User: What surface does the minibinder cover on this bacterial HEPN domain-containing protein?

Target: MDIQKVKNYWLEEAEDDLRVMYHLFESRDYSYALFFGHLTAEKILKALYVVRNKEHAPYSHNLERVAVLSGIELTDDMSSQLEKISRYNIESRYPDDMREFRKLCTEEFTQNEISQIEEIFKWVRSMLI

Starting binder: MKKKTVEDYAYEMYEAGSFKELGLVAAEALDSGTLTHEEVRKYLEALAEGDKSVFEPYIKARQ

A model of the two together, with the target as the first chain:
């Protein structure tokens, strides 16, 4: 297995989803933005997992678990943030589900969550050296 | 190389089968400058409300 190639796959996927998150926030599509924000966080953590464990990332959507398996010592605050972001993994094609989630995603709430996702992304990326 | 039109992107957003696909199509349209943020918002709001009328001209063009 080419560790750098597999790591770069996850990193590039995370970077693409981060860019999508920004676009959707600019369009004021806040729930969509946060859905992509959770994808970004998941993928950057999987990139770290690959580098640290020298194997393919686990098939898991639990951000806390992937972080711990990647050697991150989580503070209580970080653990709470990752658990919350994991909950943005809402997959639905139906308008009713989108409407419910959109009600939760105000501009202020979404901006705060994006800031947390950006901090996580930058922090984990710095570890991919 | 063929540049996608406004109609192409609107149809692709209508046909998207998942939130992931929908967001990727919208981002591509914004990156290329083919759709504005206001147009993307309009289409995403229509999809969230189940309002197909916004897409009807694009559906007919593809029949």
């Amino acid at each position: 297995m080419d560790i750098q190639k597999v790591k770069n796959y996850w990193l590039e996927e995370a970077e693409d989803d981060l860019r999508v998150m920004y676009h959707l926030f600019e369009s004021r599509d806040y729930s969509y933005a946060l859905f992509f924000g959770h994808l970004t966080a998941e993928k950057i953590l999987k990139a770290l997992y690959v580098v640290r464990n020298k194997e393919h990332a686990p098939y898991s959507h639990n951000l806390e678990r992937v972080a711990v398996l990647s050697g991150i010592e989580l503070t209580d605050d970080m653990s709470s943030q990752l658990e919350k972001i994991s909950r943005y993994n809402i997959e639905s094609r139906y308008p009713d589900d989108m409407r419910e989630f959109r009600k939760l995603c105000t501009e202020e709430f979404t901006q705060n969550e994006i800031s947390q996702i950006e901090e996580i992304f930058k922090w984990v990326r710095s570890m991919l050296i | 190389m063929k540049k996608k039109t406004v109609e192409d992107y609107a149809y692709e957003m209508y046909e998207a089968g998942s939130f992931k696909e929908l967001g990727l199509v919208a981002a591509e349209a914004l990156d290329s400058g083919t759709l504005t943020h206001e147009e993307v918002r309009k289409y995403l709001e229509a999809l969230a409300e189940g309002d197909k009328s916004v897409f009807e001209p694009y559906i007919k063009a593809r029949q």

Reply: It covers a mostly helical face. Target V20, Y32, F35, F36, L39 and I90 offer nonpolar surface, beside a polar rim of H23, E26, S27 and the loop residues R28 and D29. The binder meets it with its second and third helices. Every structure and binding outcome here comes from computation, not measurement.

User: Take the best design so far as the parent sequence, and classify the effect of binder mutations F19P and L44F on binding: increased, decreased or unchanged.

Reply: Greatly increased, in the prediction. In helix 2, P19 keeps phenylalanine's contacts with target Y32, F35, I90 and E91, giving up M98. In helix 3, F44 adds target L24 to leucine's D29 and Y32, and binder K20 gains target F35. A compact ring at 19 and a broader one at 44 may fit better, though their contributions can't be separated. This variant becomes the parent sequence.

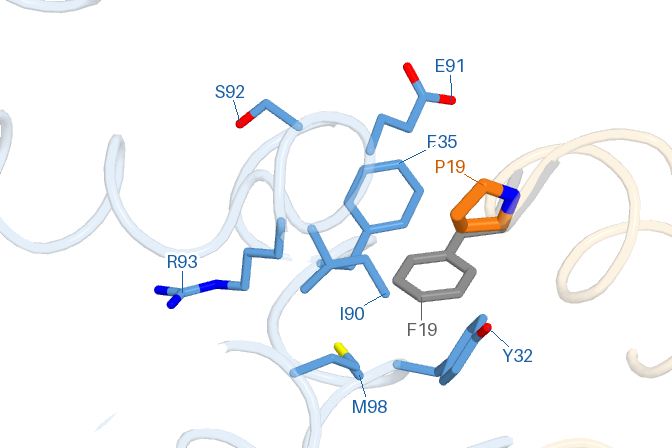
F19P near target Y32, F35, I90 and E91, with the old side chain gray, the new one orange and target residues blue. These views use one predicted model apiece and draw its polar contacts as dashes; only those that persist from model to model count as bonds in the text.

User: Does the A27G, V40L variant bind more tightly than the parent sequence?

Reply: No, it is predicted to bind far less tightly, and has no reliable pose. Glycine removes the helix 2 methyl group that rests on target V20 and may loosen the helix. Leucine enlarges a helix 3 residue that only grazes target S27 and D29. Either could be responsible.

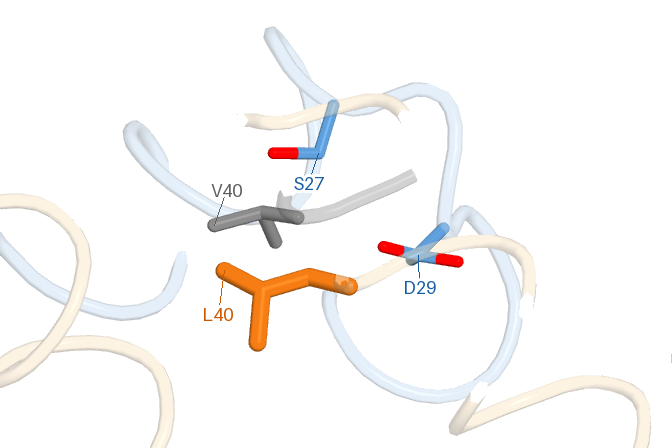
V40L beside target S27 and D29.

User: True or false: L30R with A48I would cost the binder some binding.

Reply: True, a large loss is predicted. In helix 2, R30 keeps leucine's contact with target H23 and adds a salt bridge to E26. In helix 3, I48 presses on target R102, which alanine only brushes. These apparent gains don't explain the loss.

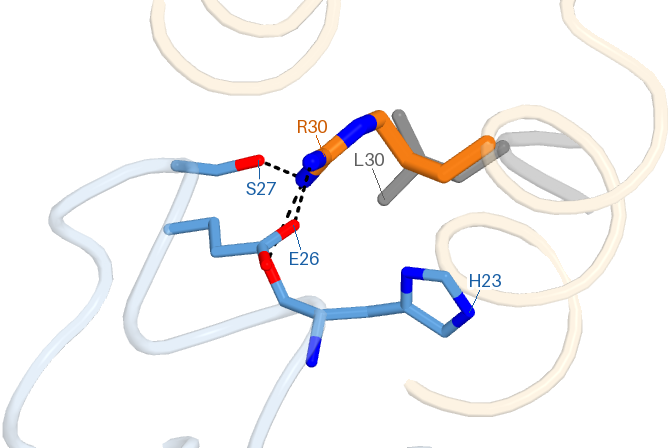
L30R with target H23, E26 and S27.

User: How would you classify H37D with F44L?

Reply: Predicted binding is sharply decreased, with no dependable pose. In the parent sequence, H37 of helix 3 lies against target E26 and S27 and hydrogen-bonds to both. Aspartate would put a negative charge near E26, plausibly repelling it, while leucine removes the aromatic ring at 44.

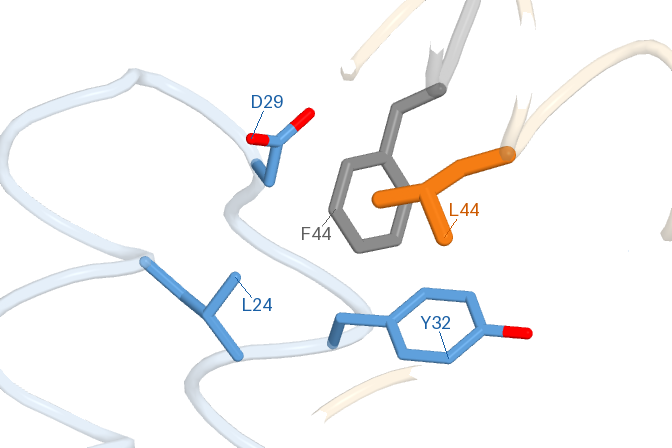
F44L among target L24, D29 and Y32.

User: Does P19Q with F44W give tighter binding?

Reply: No, far weaker binding is expected, and the binder's placement is uncertain. Glutamine brings a polar amide to proline's largely nonpolar site by target Y32, F35 and I90. Tryptophan may be too bulky for phenylalanine's place by target L24 and Y32.

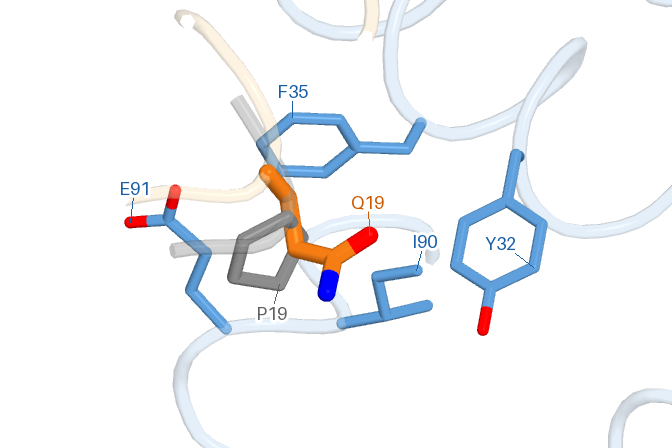
P19Q near target Y32, F35, I90 and E91.

User: True or false: P19M with L30V would weaken binding.

Reply: True, predicted binding falls steeply, and no convincing pose emerges. Methionine is nonpolar but more flexible than proline, and valine may be too short to reach target H23 as leucine does. Keeping both positions hydrophobic is apparently not enough.

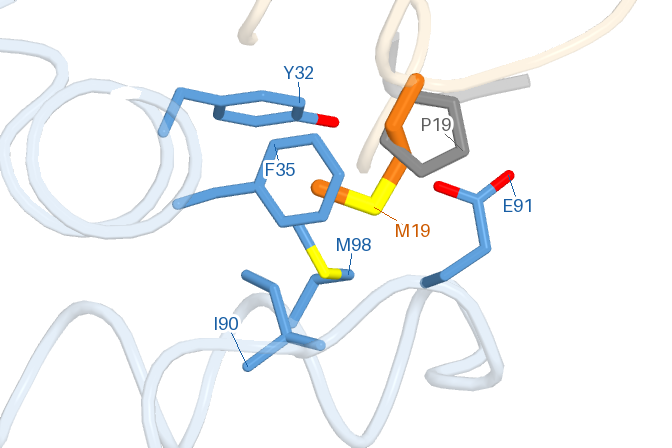
P19M near target Y32, F35, I90, E91 and M98.

User: Is binding increased, decreased or unchanged by S18K with V40L?

Reply: Greatly decreased in the model, again without a trustworthy pose. Binder S18, in a loop, only skims target E91, and V40 is similarly peripheral, so the old contacts explain little. V40L recurs from an earlier weakened variant, which makes it a suspect.

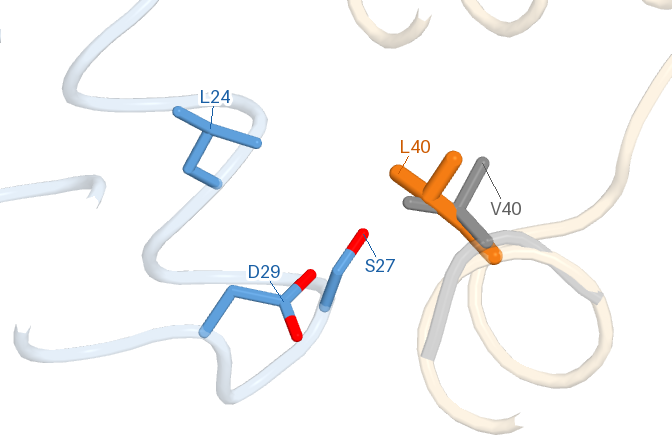
V40L near target L24, S27 and D29.

User: Does the F44L, A48V variant bind more tightly?

Reply: No, about as tightly, by prediction. L44 keeps target D29 and Y32 but loses target L24, while V48 sits more firmly against target R102 than alanine does. Binder K20 gains a backbone hydrogen bond with target E91, and binder P19 loses target F35. The gains may offset the losses, so the ring at 44 is dispensable in this combination. The parent sequence stays.

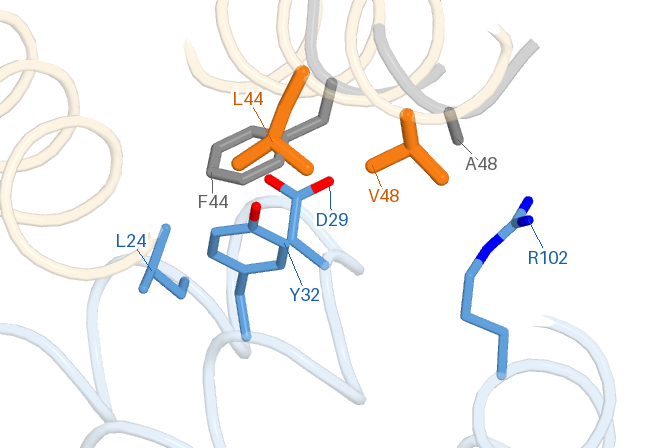
F44L and A48V with target L24, D29, Y32 and R102.

User: True or false: A27T with R41H would sacrifice some binding.

Reply: False; the prediction is a gain. T27 keeps alanine's contact with target V20 and adds H23. In helix 3, R41 holds its positive charge near target R28; the mostly neutral H41 still rests on R28 and hydrogen-bonds to target D29 and the backbone of S27. Binder K20 and A48 also settle against target F36 and R102, respectively, while binder D31 stops packing against target H23. Eased repulsion and fuller packing could both help. Both mutations join the parent sequence.

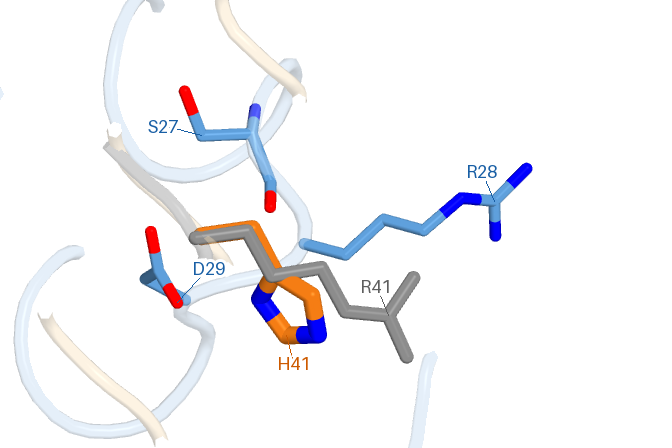
R41H beside target S27, R28 and D29.

User: How would you classify H41R with F44L?

Reply: Predicted binding is strongly decreased, with no well-defined pose. The variant replaces the histidine bonded to target S27 and D29 with a positive charge likely to lie near R28, and drops the ring that reaches target L24. F44L is tolerated alongside A48V, so H41R or the combination may be the cause.

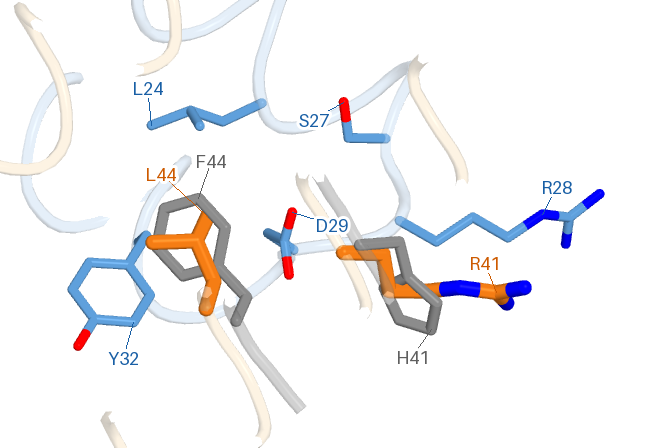
H41R and F44L with target L24, S27, R28, D29 and Y32.

User: Does T27E with F44Y tighten binding?

Reply: No, the modelled binding is much weaker. E27 keeps target V20 and H23 and adds a hydrogen bond to H23, and Y44 keeps phenylalanine's partners. However, binder P19 and L22 lose target Y32, and binder K20 loses target F36. Accommodating a new charge and hydroxyl may shift helix 2 away from those rings.

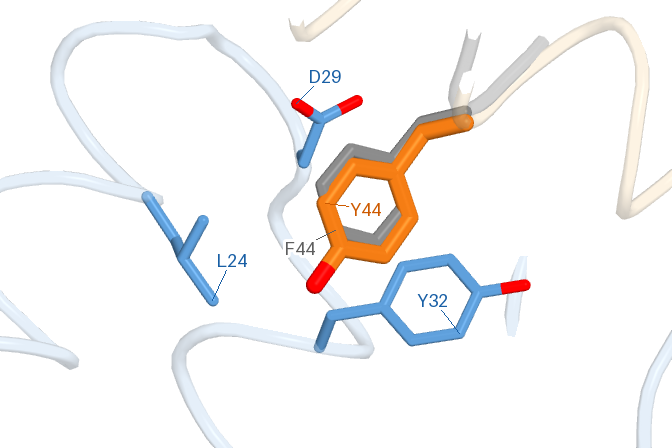
F44Y among target L24, D29 and Y32.

User: True or false: S18Y with D31Y would cost some binding.

Reply: True, the predicted loss is large, and the binder adopts a different pose. In helix 2, D31 forms a salt bridge with target R19 and a hydrogen bond to H23; Y31 instead lies against target V20, H23 and L24. Y18 has no stable contact, where serine grazes target E91. Aspartate's polar bonds may help set the orientation.

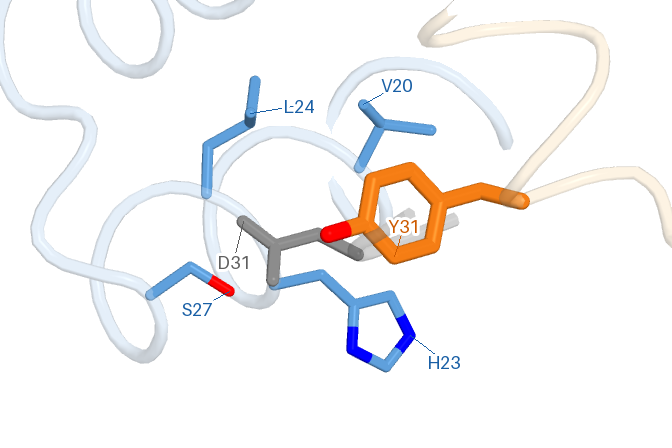
D31Y near target V20, H23, L24 and S27, with the old binder superimposed on the new pose.

User: Do L22V and L24I increase binding, decrease it or leave it unchanged?

Reply: They decrease it, according to the prediction. Both sit in helix 2. V22 still meets target Y32, but I24 only brushes target F36, against which leucine packs. Side chains that branch close to the backbone may reach less well and tend to suit helices less than leucine.

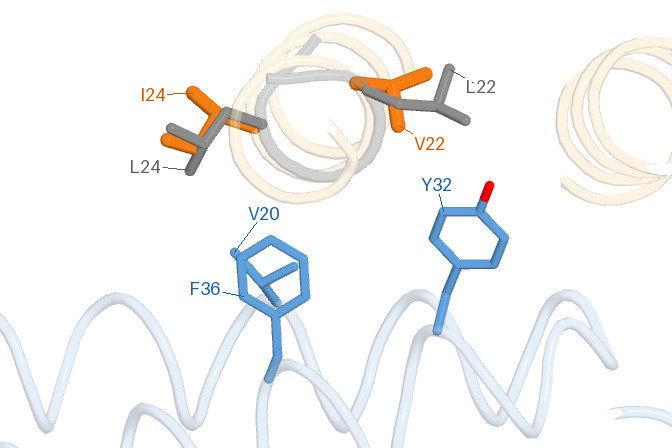
L22V and L24I with target V20, Y32 and F36.

User: Does the V40L, F44Q variant hold the target more tightly?

Reply: No, far less tightly in the model. L40, like valine, hardly meets target S27 and D29. Q44 keeps target D29 and Y32 but loses target L24, and binder K20 loses target L39. A new salt bridge between binder E38 and target R28 apparently can't compensate. Polar glutamine may suit this site poorly, but V40L is also present.

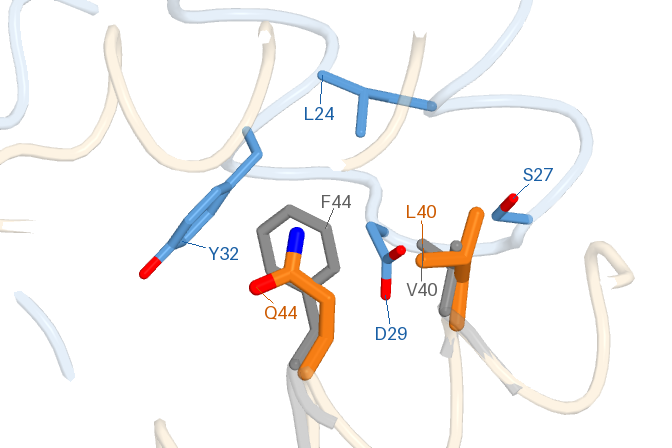
F44Q and V40L with target L24, S27, D29 and Y32.

User: True or false: P19I with L24K would reduce binding.

Reply: False; predicted binding is about the same. I19 keeps proline's partners and adds a backbone hydrogen bond with target E91, plausibly using the amide hydrogen that proline lacks. K24 only skims target D17 and F36, where leucine packs on F36. Binder L22 loses target Y32, and binder K20 loses target F36 but escapes the like charge of target K43. These changes may balance, and neither mutation is kept.

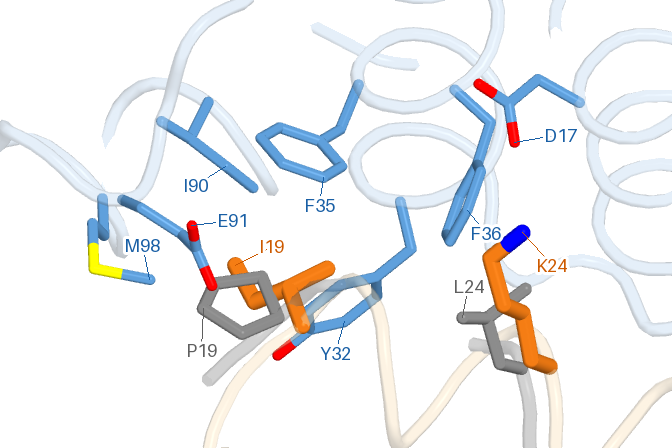
P19I and L24K near target D17, Y32, F35, F36, I90 and E91.

User: How would you classify P19W with A48W?

Reply: Predicted binding is decreased. W19 keeps target Y32, F35 and I90 but trades E91 for M98. W48 extends beyond target R102 to M98 and R99, and binder E45 gains a salt bridge to R102. Meanwhile binder K20, L22 and L24 lose target F35, Y32 and F36, respectively, suggesting that the bulky rings prop helix 2 away.

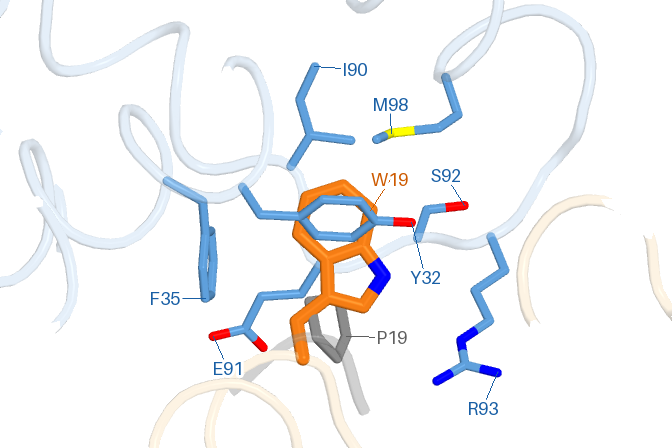
P19W near target Y32, F35, I90 and M98.

User: Does K3R with P19I bind more tightly?

Reply: No, it is expected to bind about as tightly. Binder position 3, in a loop, makes no lasting target contact with either residue. I19 again keeps proline's partners and adds the backbone bond with target E91, while binder K20 loses target F35 and L39 and binder L22 loses target Y32. Isoleucine looks like an even trade, and the parent sequence stays.

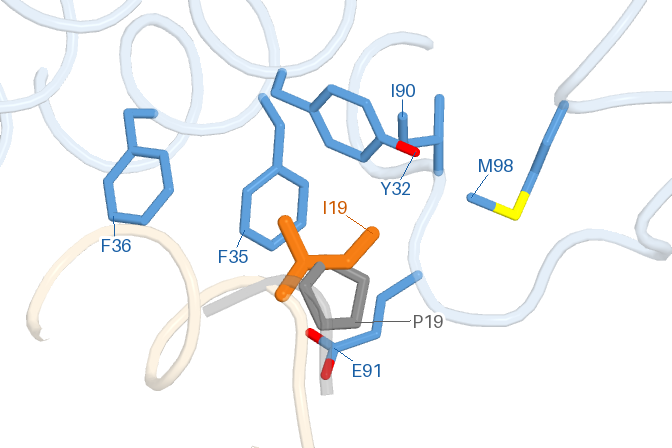
P19I near target Y32, F35, F36, I90 and E91.

User: Which design is best overall?

Reply: The one carrying F19P, A27T, R41H and L44F. It is predicted to bind far better than the starting binder, with a confidently modelled interface.

Final binder: MKKKTVEDYAYEMYEAGSPKELGLVATEALDSGTLTHEEVHKYFEALAEGDKSVFEPYIKARQ

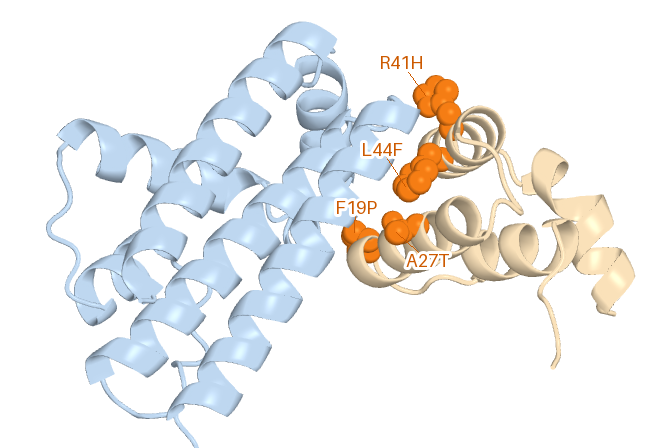
The final complex, with the target pale blue, the binder pale orange and side chains that differ from the start as orange spheres.

User: What does this target want from a binder?

Reply: The predictions favor close packing on its aromatic patch: proline or isoleucine at binder 19 against target Y32, F35 and I90, lysine at 20 along F35, F36 and L39, and leucines at 22 and 24 against Y32 and F36, although lysine at 24 is tolerated with P19I. Phenylalanine at binder 44 spans target L24, D29 and Y32.

Along the rim, they favor binder T27 and L30 by target H23, binder D31 paired with target R19, and histidines at binder 37 and 41 against target E26 through D29. Binder A48 and E49 meet target R102 through packing and a salt bridge.

They disfavor variants with leucine at binder 40, tryptophan at 19, tryptophan, tyrosine or glutamine at 44, or like charges facing target E26 or R28. Because mutations come in pairs, these single-position preferences remain inferences. Added contacts alone are a poor guide, especially when helix 2 loses its hold on the target's aromatic rings.